An arginine on one of the target's strands offers a positive charge among aromatic and acidic neighbors. It belongs to a ClbS/DfsB family four-helix bundle protein from Chloroflexota, which a 74-residue minibinder meets mainly with its second and third helices.

The target sequence: MTKSKLLNWLREEYTQWEAFFAQIEPERMEQPGVAGHWSIKDIVAHLNDWQPKLIASIQAAQRGEPEPPPPWPAHLQTDDEINAWMYENNRGRSVQEVLDESRRLFQQFLAVIEGLPDDVRIEDVHHGGRIYYLVWLGEKRFPVGEFFDHFHDDHEPEIRAWLAQAKNQ

The starting binder: SEEEQKKKNAKEVKEAMEMLKELEKNFDPELGFKFLKAENKLENQKFITEEQKKELNKAAREVVKLSKEYEESQ

Here is the predicted structure of the unmutated complex.
């Protein structure tokens, strides 16, 4: 597995990401009830908000430094608590602001991966016709496809089901 | 509480090591994937110790190795 192949895969995933959301009217992205009380915009915003932690963790590992504190309050202990905080923190943002943030974070993430050594250890774990990518920096590992894996596994089917239902009404 | 979370962490690390033993007996790609995702989440939990992180990373390396051996056998 090479860094170039990982970068190509990330770019292909992001192209599909943009194409998927480009077909959804912004007004529909604001509608609640897609995932519990969350809208499509809320789903995207929380995916965005998890990405800085991965970026900072990789950068710290490259420098031989401890991972910095995450950007959310220290008292939050569970993913559900963190996600609820992210929901409240992003509610006032527009669809365009949220989608622009996805683009900014992806460009930043690509730059981080491009900045890794050319001989960086990259492992690919195959499952169900998909690939789970791991980057190793010393003894630390990073699931570098996490943004897209979570979208495909946990959110994309729900969004598609909701869009199909709304279209039939 | 911190003490409740530390107990939960220790229990989940033990459960992860039990899952590794099952994967070593009969590797299944979907179980291997679930292990790697669960282990990554556990490694990042509040109050996880450096010793626990090292144990989890060693286990993750073993699962990756088993996955490669499985793929080569197909």
């Amino acid at each position: 597995m090479t860094k170039s192949k990982l970068l190509n895969w990330l770019r292909e995933e992001y192209t599909q990401w943009e194409a998927f959301f480009a077909q959804i009217e912004p007004e529909r992205m604001e509608q609640p009830g897609v995932a519990g009380h969350w809208s499509i915009k809320d789903i995207v915003a929380h995916l965005n908000d998890w990405q800085p932690k991965l970026i900072a963790s990789i950068q710290a590992a490259q420098r031989g430094e401890p991972e910095p504190p995450p950007p959310w309050p220290a008292h939050l202990q569970t993913d559900d608590e963190i996600n609820a905080w992210m929901y409240e923190n992003n509610r006032g943002r527009s669809v365009q602001e949220v989608l622009d943030e996805s683009r900014r974070l992806f460009q930043q993430f690509l730059a981080v991966i491009e900045g890794l050594p050319d001989d960086v250890r990259i492992e690919d774990v195959h499952h169900g016709g998909r690939i789970y990518y791991l980057v190793w920096l010393g003894e630390k590992r990073f699931p570098v496809g996490e943004f897209f894996d979570h979208f495909h596994d946990d959110h994309e089917p729900e969004i598609r089901a909701w869009l199909a239902q709304a279209k039939n009404q | 509480s911190e003490e409740e979370q530390k107990k939960k962490n220790a229990k989940e690390v033990k459960e992860a090591m039990e899952m590794l033993k099952e994967l070593e007996k009969n590797f299944d790609p979907e179980l291997g994937f679930k292990f790697l995702k669960a282990e990554n989440k556990l490694e990042n939990q509040k109050f996880i110790t450096e010793e626990q992180k090292k144990e989890l990373n060693k286990a993750a390396r073993e699962v990756v190795k088993l996955s490669k051996e499985y793929e080569e056998s197909q």

All structures and binding effects here are computed, and none is measured. Each candidate mutates the reference, meaning the best binder so far. Mutated residues are always the binder's, and the partners they touch, including that arginine, Arg141, are the target's.

## Positions 30 and 40

In helix 2, Glu30 hydrogen-bonds to the backbone of the target's Gly128, and Asn40 rests against Pro143. What happens with Glu30 to His and Asn40 to Leu?

The candidate ranks lower. It has no reliably predicted placement on the target, and the pair alone cannot show which mutation is responsible.

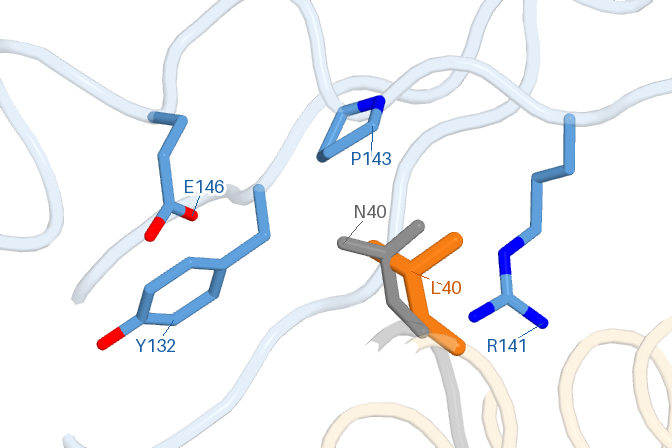
Asn40 to Leu near Tyr132, Arg141 and Pro143, with the old side chain gray, the new one orange and target residues blue. Only one of the repeated predictions is pictured each time, with dashes for its possible hydrogen bonds; the text counts only contacts that most of the models share.

## Threonine at 46

Lys46, in a binder loop, hydrogen-bonds to the backbone of Ala74. How does Lys46 to Thr fare?

Computed binding goes down. Threonine only grazes Leu76 and Gln77, probably too short to reach the old partner, and new salt bridges elsewhere do not compensate.

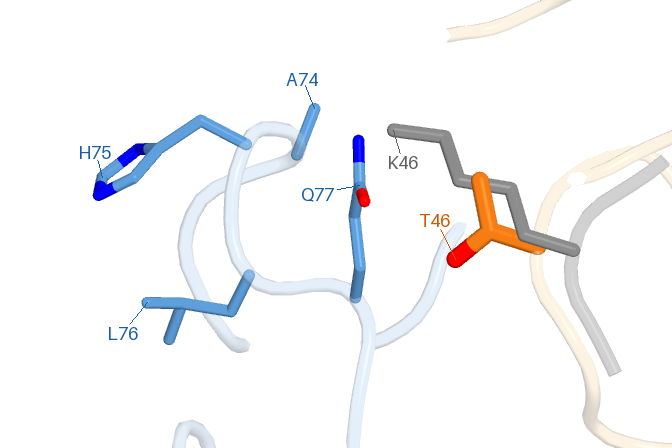
Lys46 to Thr beside the target's Ala74, Leu76 and Gln77.

## Isoleucine at 40

What does Asn40 to Ile do, placing a hydrocarbon side chain where an amide meets Pro143?

It is predicted to weaken binding. Isoleucine touches both Arg141 and Pro143, but the binder's Leu36 loses contact with Tyr132. The branched side chain may shift the helix.

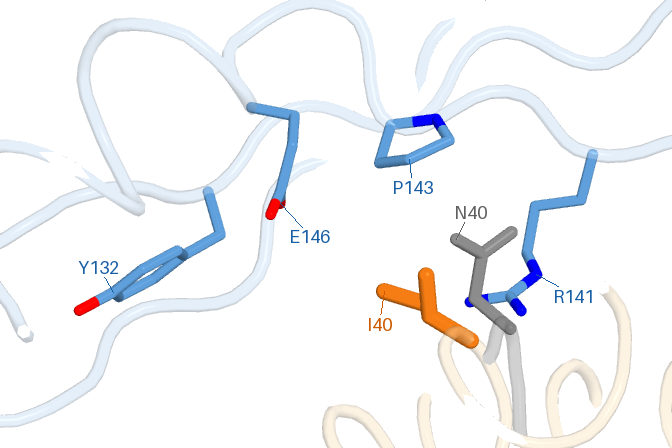
Asn40 to Ile with the target's Tyr132, Arg141 and Pro143.

## Positions 37 and 39

On helix 2, Lys37 lies against Tyr132 and forms a salt bridge with Asp153, while Glu39 pairs with Arg141. What follows from Lys37 to Gly with Glu39 to Arg?

This candidate ranks far worse, and its bound arrangement is uncertain. Either mutation could hurt: glycine removes a side chain and loosens helices, while arginine would face another positive charge.

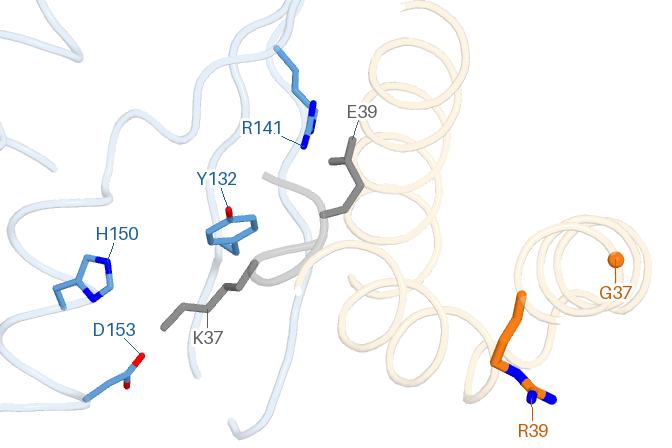
Lys37 to Gly and Glu39 to Arg, overlaid on the reference pose near the target's Tyr132, Arg141 and Asp153.

## Positions 41 and 61

Lys41 in helix 2 makes a salt bridge with Asp79, and Arg61 in helix 3 leans on Trp136. Where do Lys41 to Glu and Arg61 to Gln leave the design?

It ranks higher and becomes the reference, carrying both mutations forward. Glu41 has no lasting partner, and Gln61 still touches Trp136. These contacts do not explain the gain, and neither mutation can be credited alone.

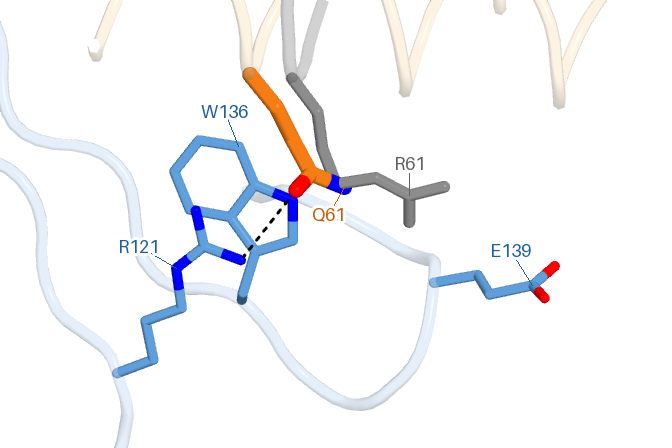
Arg61 to Gln near the target's Arg121, Trp136 and Glu139.

## Positions 30 and 71

Glu30 now hydrogen-bonds to His127 as well as Gly128, and Glu71 in helix 3 touches His126. What about Glu30 to Lys plus Glu71 to Gly?

Computed binding falls sharply, leaving no dependable model of the complex. Lysine may disrupt the hydrogen bonds, and glycine has no side chain to offer His126.

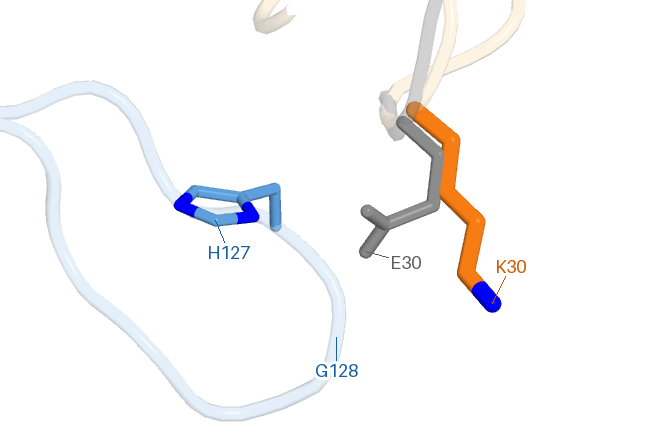
Glu30 to Lys, superimposed on the reference pose by the target's His127 and Gly128.

## Tyrosine at 37

How does Lys37 to Tyr compare, given that the lysine touches both Tyr132 and Asp153?

It ranks much lower. Tyrosine only brushes Tyr132, Glu146 and Asp149, and the binder's Glu30, Leu36 and Asn40 each lose a contact. A neutral ring cannot keep the salt bridge, and its bulk probably displaces the helix.

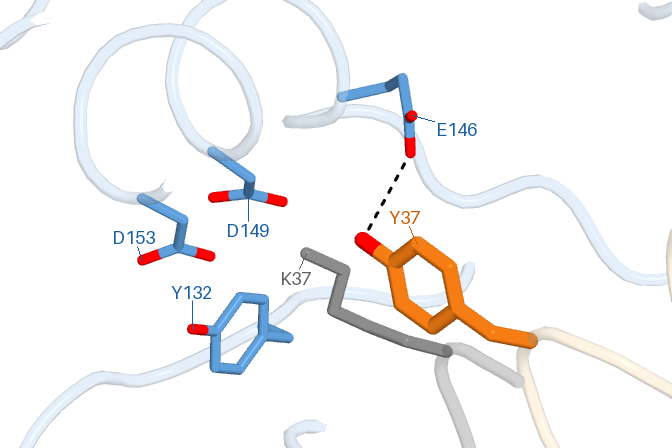
Lys37 to Tyr among the target's Tyr132, Glu146, Asp149 and Asp153.

## Histidine at 30

What does Glu30 to His do alone, replacing the partner of His127 and Gly128?

It is predicted to weaken binding greatly. No trustworthy placement emerges, but the likely lesson is that histidine cannot match glutamate's charge and hydrogen-bond geometry here.

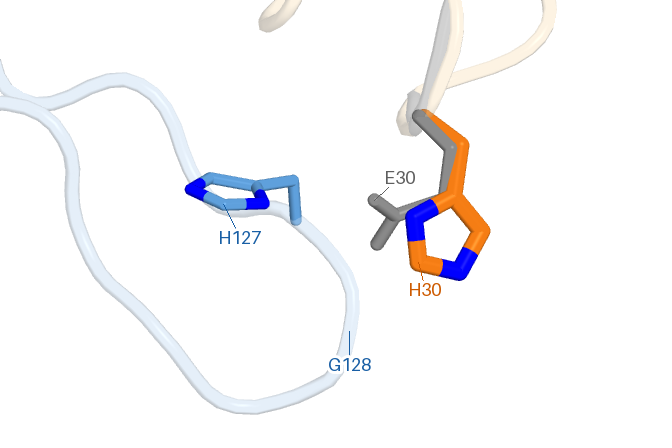
Glu30 to His, laid over the reference pose beside the target's His127 and Gly128.

## Positions 36 and 39

Leu36 in helix 2 nestles among Val125, Tyr132 and Leu134, and Glu39 pairs with Arg141. How do Leu36 to Tyr and Glu39 to Lys fare together?

The candidate ranks far lower, with its position on the target unresolved. Tyrosine could crowd the hydrophobic patch, lysine could repel Arg141, or both.

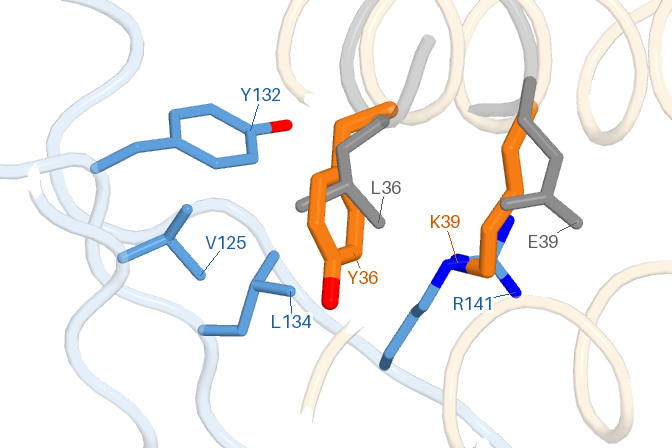
Leu36 to Tyr and Glu39 to Lys, overlaid on the reference pose with the target's Val125, Tyr132, Leu134 and Arg141.

## Leucine at 46

In the current reference, Lys46 only skims Leu76 and Gln77. Does Lys46 to Leu make a difference?

Yes, it ranks worse. Leucine settles against Gln77, so the contacts offer no clear reason.

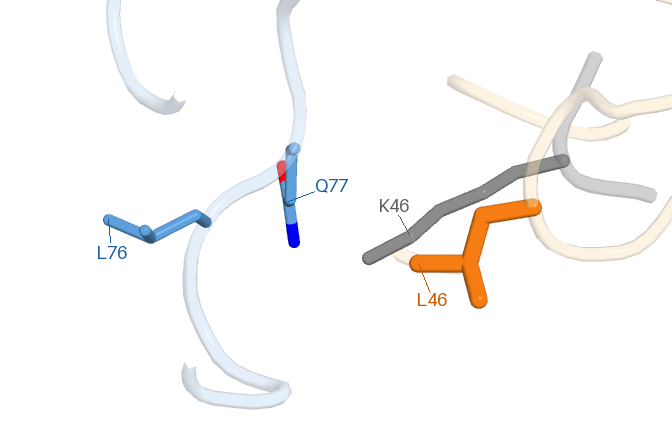
Lys46 to Leu next to the target's Leu76 and Gln77.

## Arginine at 60

Ala60 in helix 3 sits against Arg141. What comes of Ala60 to Arg?

Computed binding drops steeply. The new arginine forms a salt bridge with Glu123 but lies close to Arg141, and the binder's Glu30 and Leu36 lose contacts. Repulsion and crowding probably outweigh the added pairing.

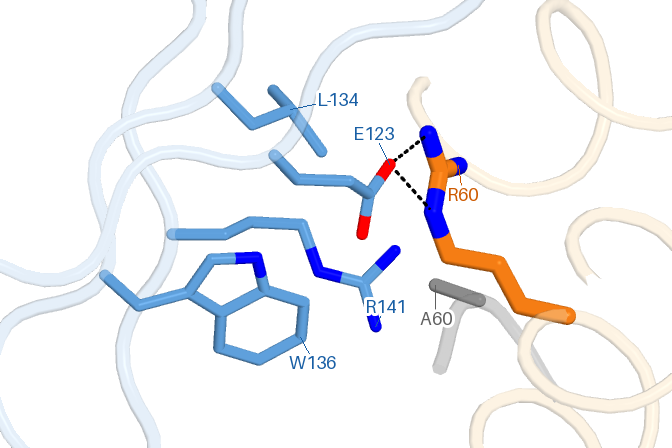
Ala60 to Arg near the target's Glu123, Trp136 and Arg141.

## Glutamine at 39

Glu39 both lies against Arg141 and pairs with its charge. What happens with Glu39 to Gln, which is similar in shape but neutral?

The design ranks far worse and cannot be placed with confidence. Because the size hardly changes, the negative charge is probably what matters.

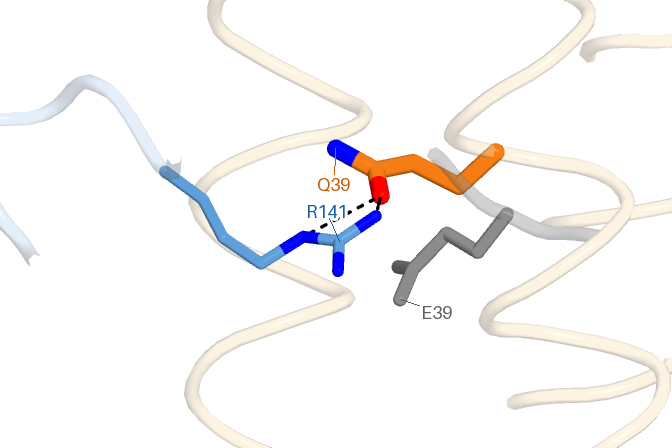
Glu39 to Gln beside the target's Arg141.

## Aspartate at 40

Asn40 touches Pro143, with Arg141 nearby. How does Asn40 to Asp rank?

Much lower. Aspartate forms a salt bridge with Arg141, but the binder's Glu43 loses its own, and its Glu30 and Leu36 lose contacts too. The added acid may compete for the arginine and pull the interface out of register.

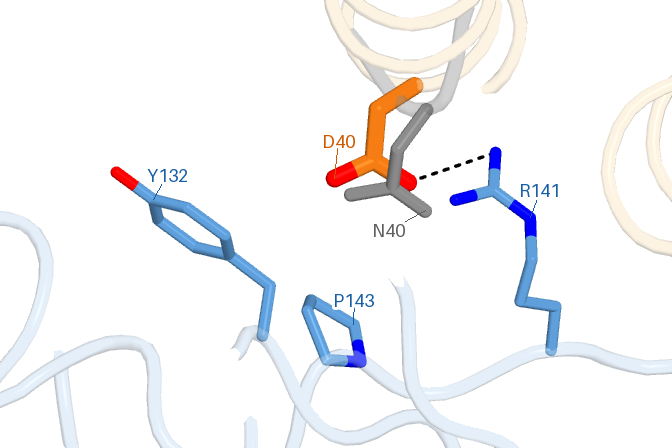
Asn40 to Asp with the target's Tyr132, Arg141 and Pro143.

## Tyrosine at 33

Phe33 in helix 2 rests on His127 and Tyr132. What is the effect of Phe33 to Tyr?

It is predicted to strengthen binding, and this candidate becomes the reference. The ring keeps both partners and gains a hydrogen bond to Asp153. The hydroxyl likely helps by reaching a polar partner without disturbing the fit.

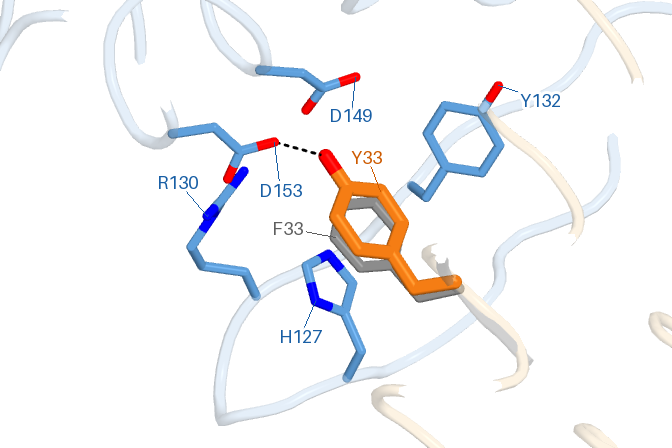
Phe33 to Tyr among the target's His127, Tyr132 and Asp153.

## Positions 61 and 71

Along helix 3, Gln61 touches Trp136 and Glu71 touches His126. What do Gln61 to Asn and Glu71 to Arg bring?

Computed binding goes up, and both join the reference. Asn61 hydrogen-bonds to Arg121, and Arg71 adds a hydrogen bond to the His126 contact. The binder's Asn57 also switches its hydrogen bond from the Glu139 backbone to Trp136. These bonds may explain the gain, though each mutation's share is unknown.

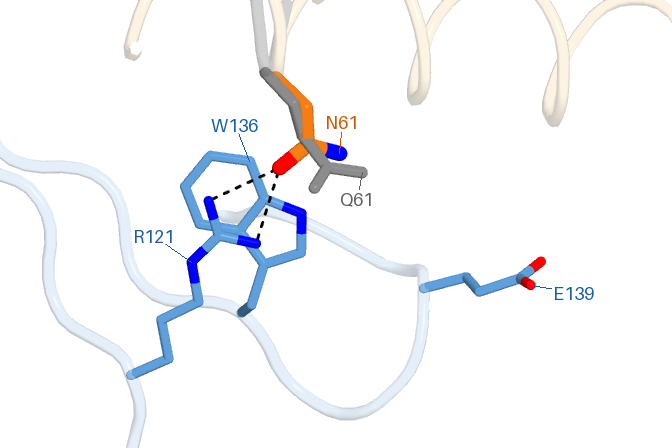
Gln61 to Asn near the target's Arg121, Trp136 and Glu139.

## Positions 43 and 71

Glu43 in helix 2 forms a salt bridge with Arg141, while Arg71 bonds to His126. Where does Glu43 to Gln with Arg71 to Lys land?

It ranks far below the reference, without a reliable bound structure. Neutralizing a partner of Arg141 is a plausible cause, but lysine may also be a poor substitute beside His126.

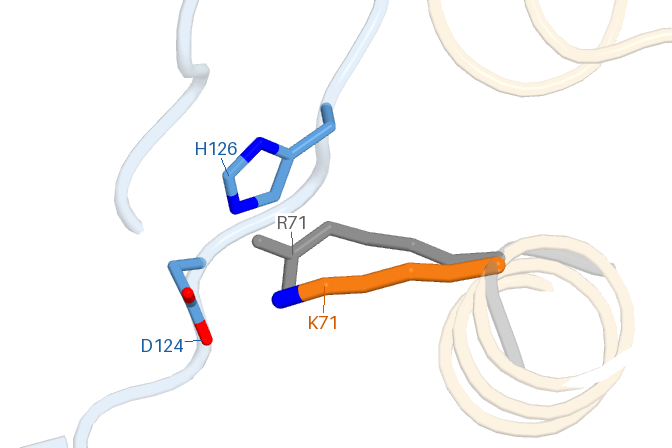
Arg71 to Lys, superimposed on the reference pose by the target's Asp124 and His126.

## Positions 6 and 40

Lys6 in helix 1 has no consistent target contact, and Asn40 still meets Pro143. What results from Lys6 to Ala and Asn40 to Tyr?

The ranking is essentially unchanged, so neither is kept. Tyr40 maintains the Pro143 contact, and the binder's Tyr33 gains a hydrogen bond to Arg130 with no evident net benefit.

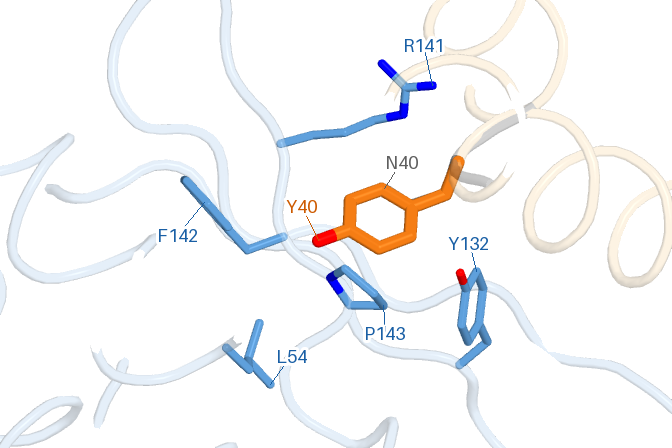
Asn40 to Tyr with the target's Tyr132, Arg141, Phe142 and Pro143.

## What the predictions favor

The best design combines Phe33 to Tyr, Lys41 to Glu, Arg61 to Asn and Glu71 to Arg. It ranks far better than the start, and its interface is predicted with confidence.

Its sequence: SEEEQKKKNAKEVKEAMEMLKELEKNFDPELGYKFLKAENELENQKFITEEQKKELNKAANEVVKLSKEYRESQ

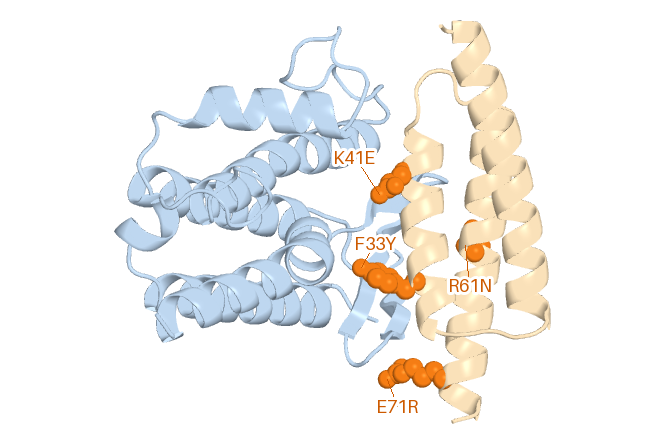
The final complex, with the target pale blue, the binder pale orange and side chains that differ from the start as orange spheres.

Around the target's Arg141, the predictions favor glutamates at binder positions 39 and 43 and a small alanine at 60. Glu43 holds the salt bridge in the final model. Glu39 is not among the final contacts, yet neutralizing it in an earlier reference sharply lowers computed binding. Positive charge here is best avoided, as is an extra acid at 40, where asparagine serves and tyrosine appears tolerated.

Elsewhere on helix 2, the models favor Glu30 for hydrogen bonds to the target's His127 and Gly128, and retain Leu36 on the hydrophobic patch. The binder's Tyr33 and Lys37 both lie against Tyr132 and engage Asp153. On helix 3, the hydrogen-bonding Asn61 and Arg71 are favored as a pair, and in the loop lysine at 46 outranks threonine and leucine.

Above all, the predictions favor adding polar contacts while keeping the existing fit. Tyrosine at 37, isoleucine or aspartate at 40 and arginine at 60 each make a new contact at the expense of established ones, and each ranks lower.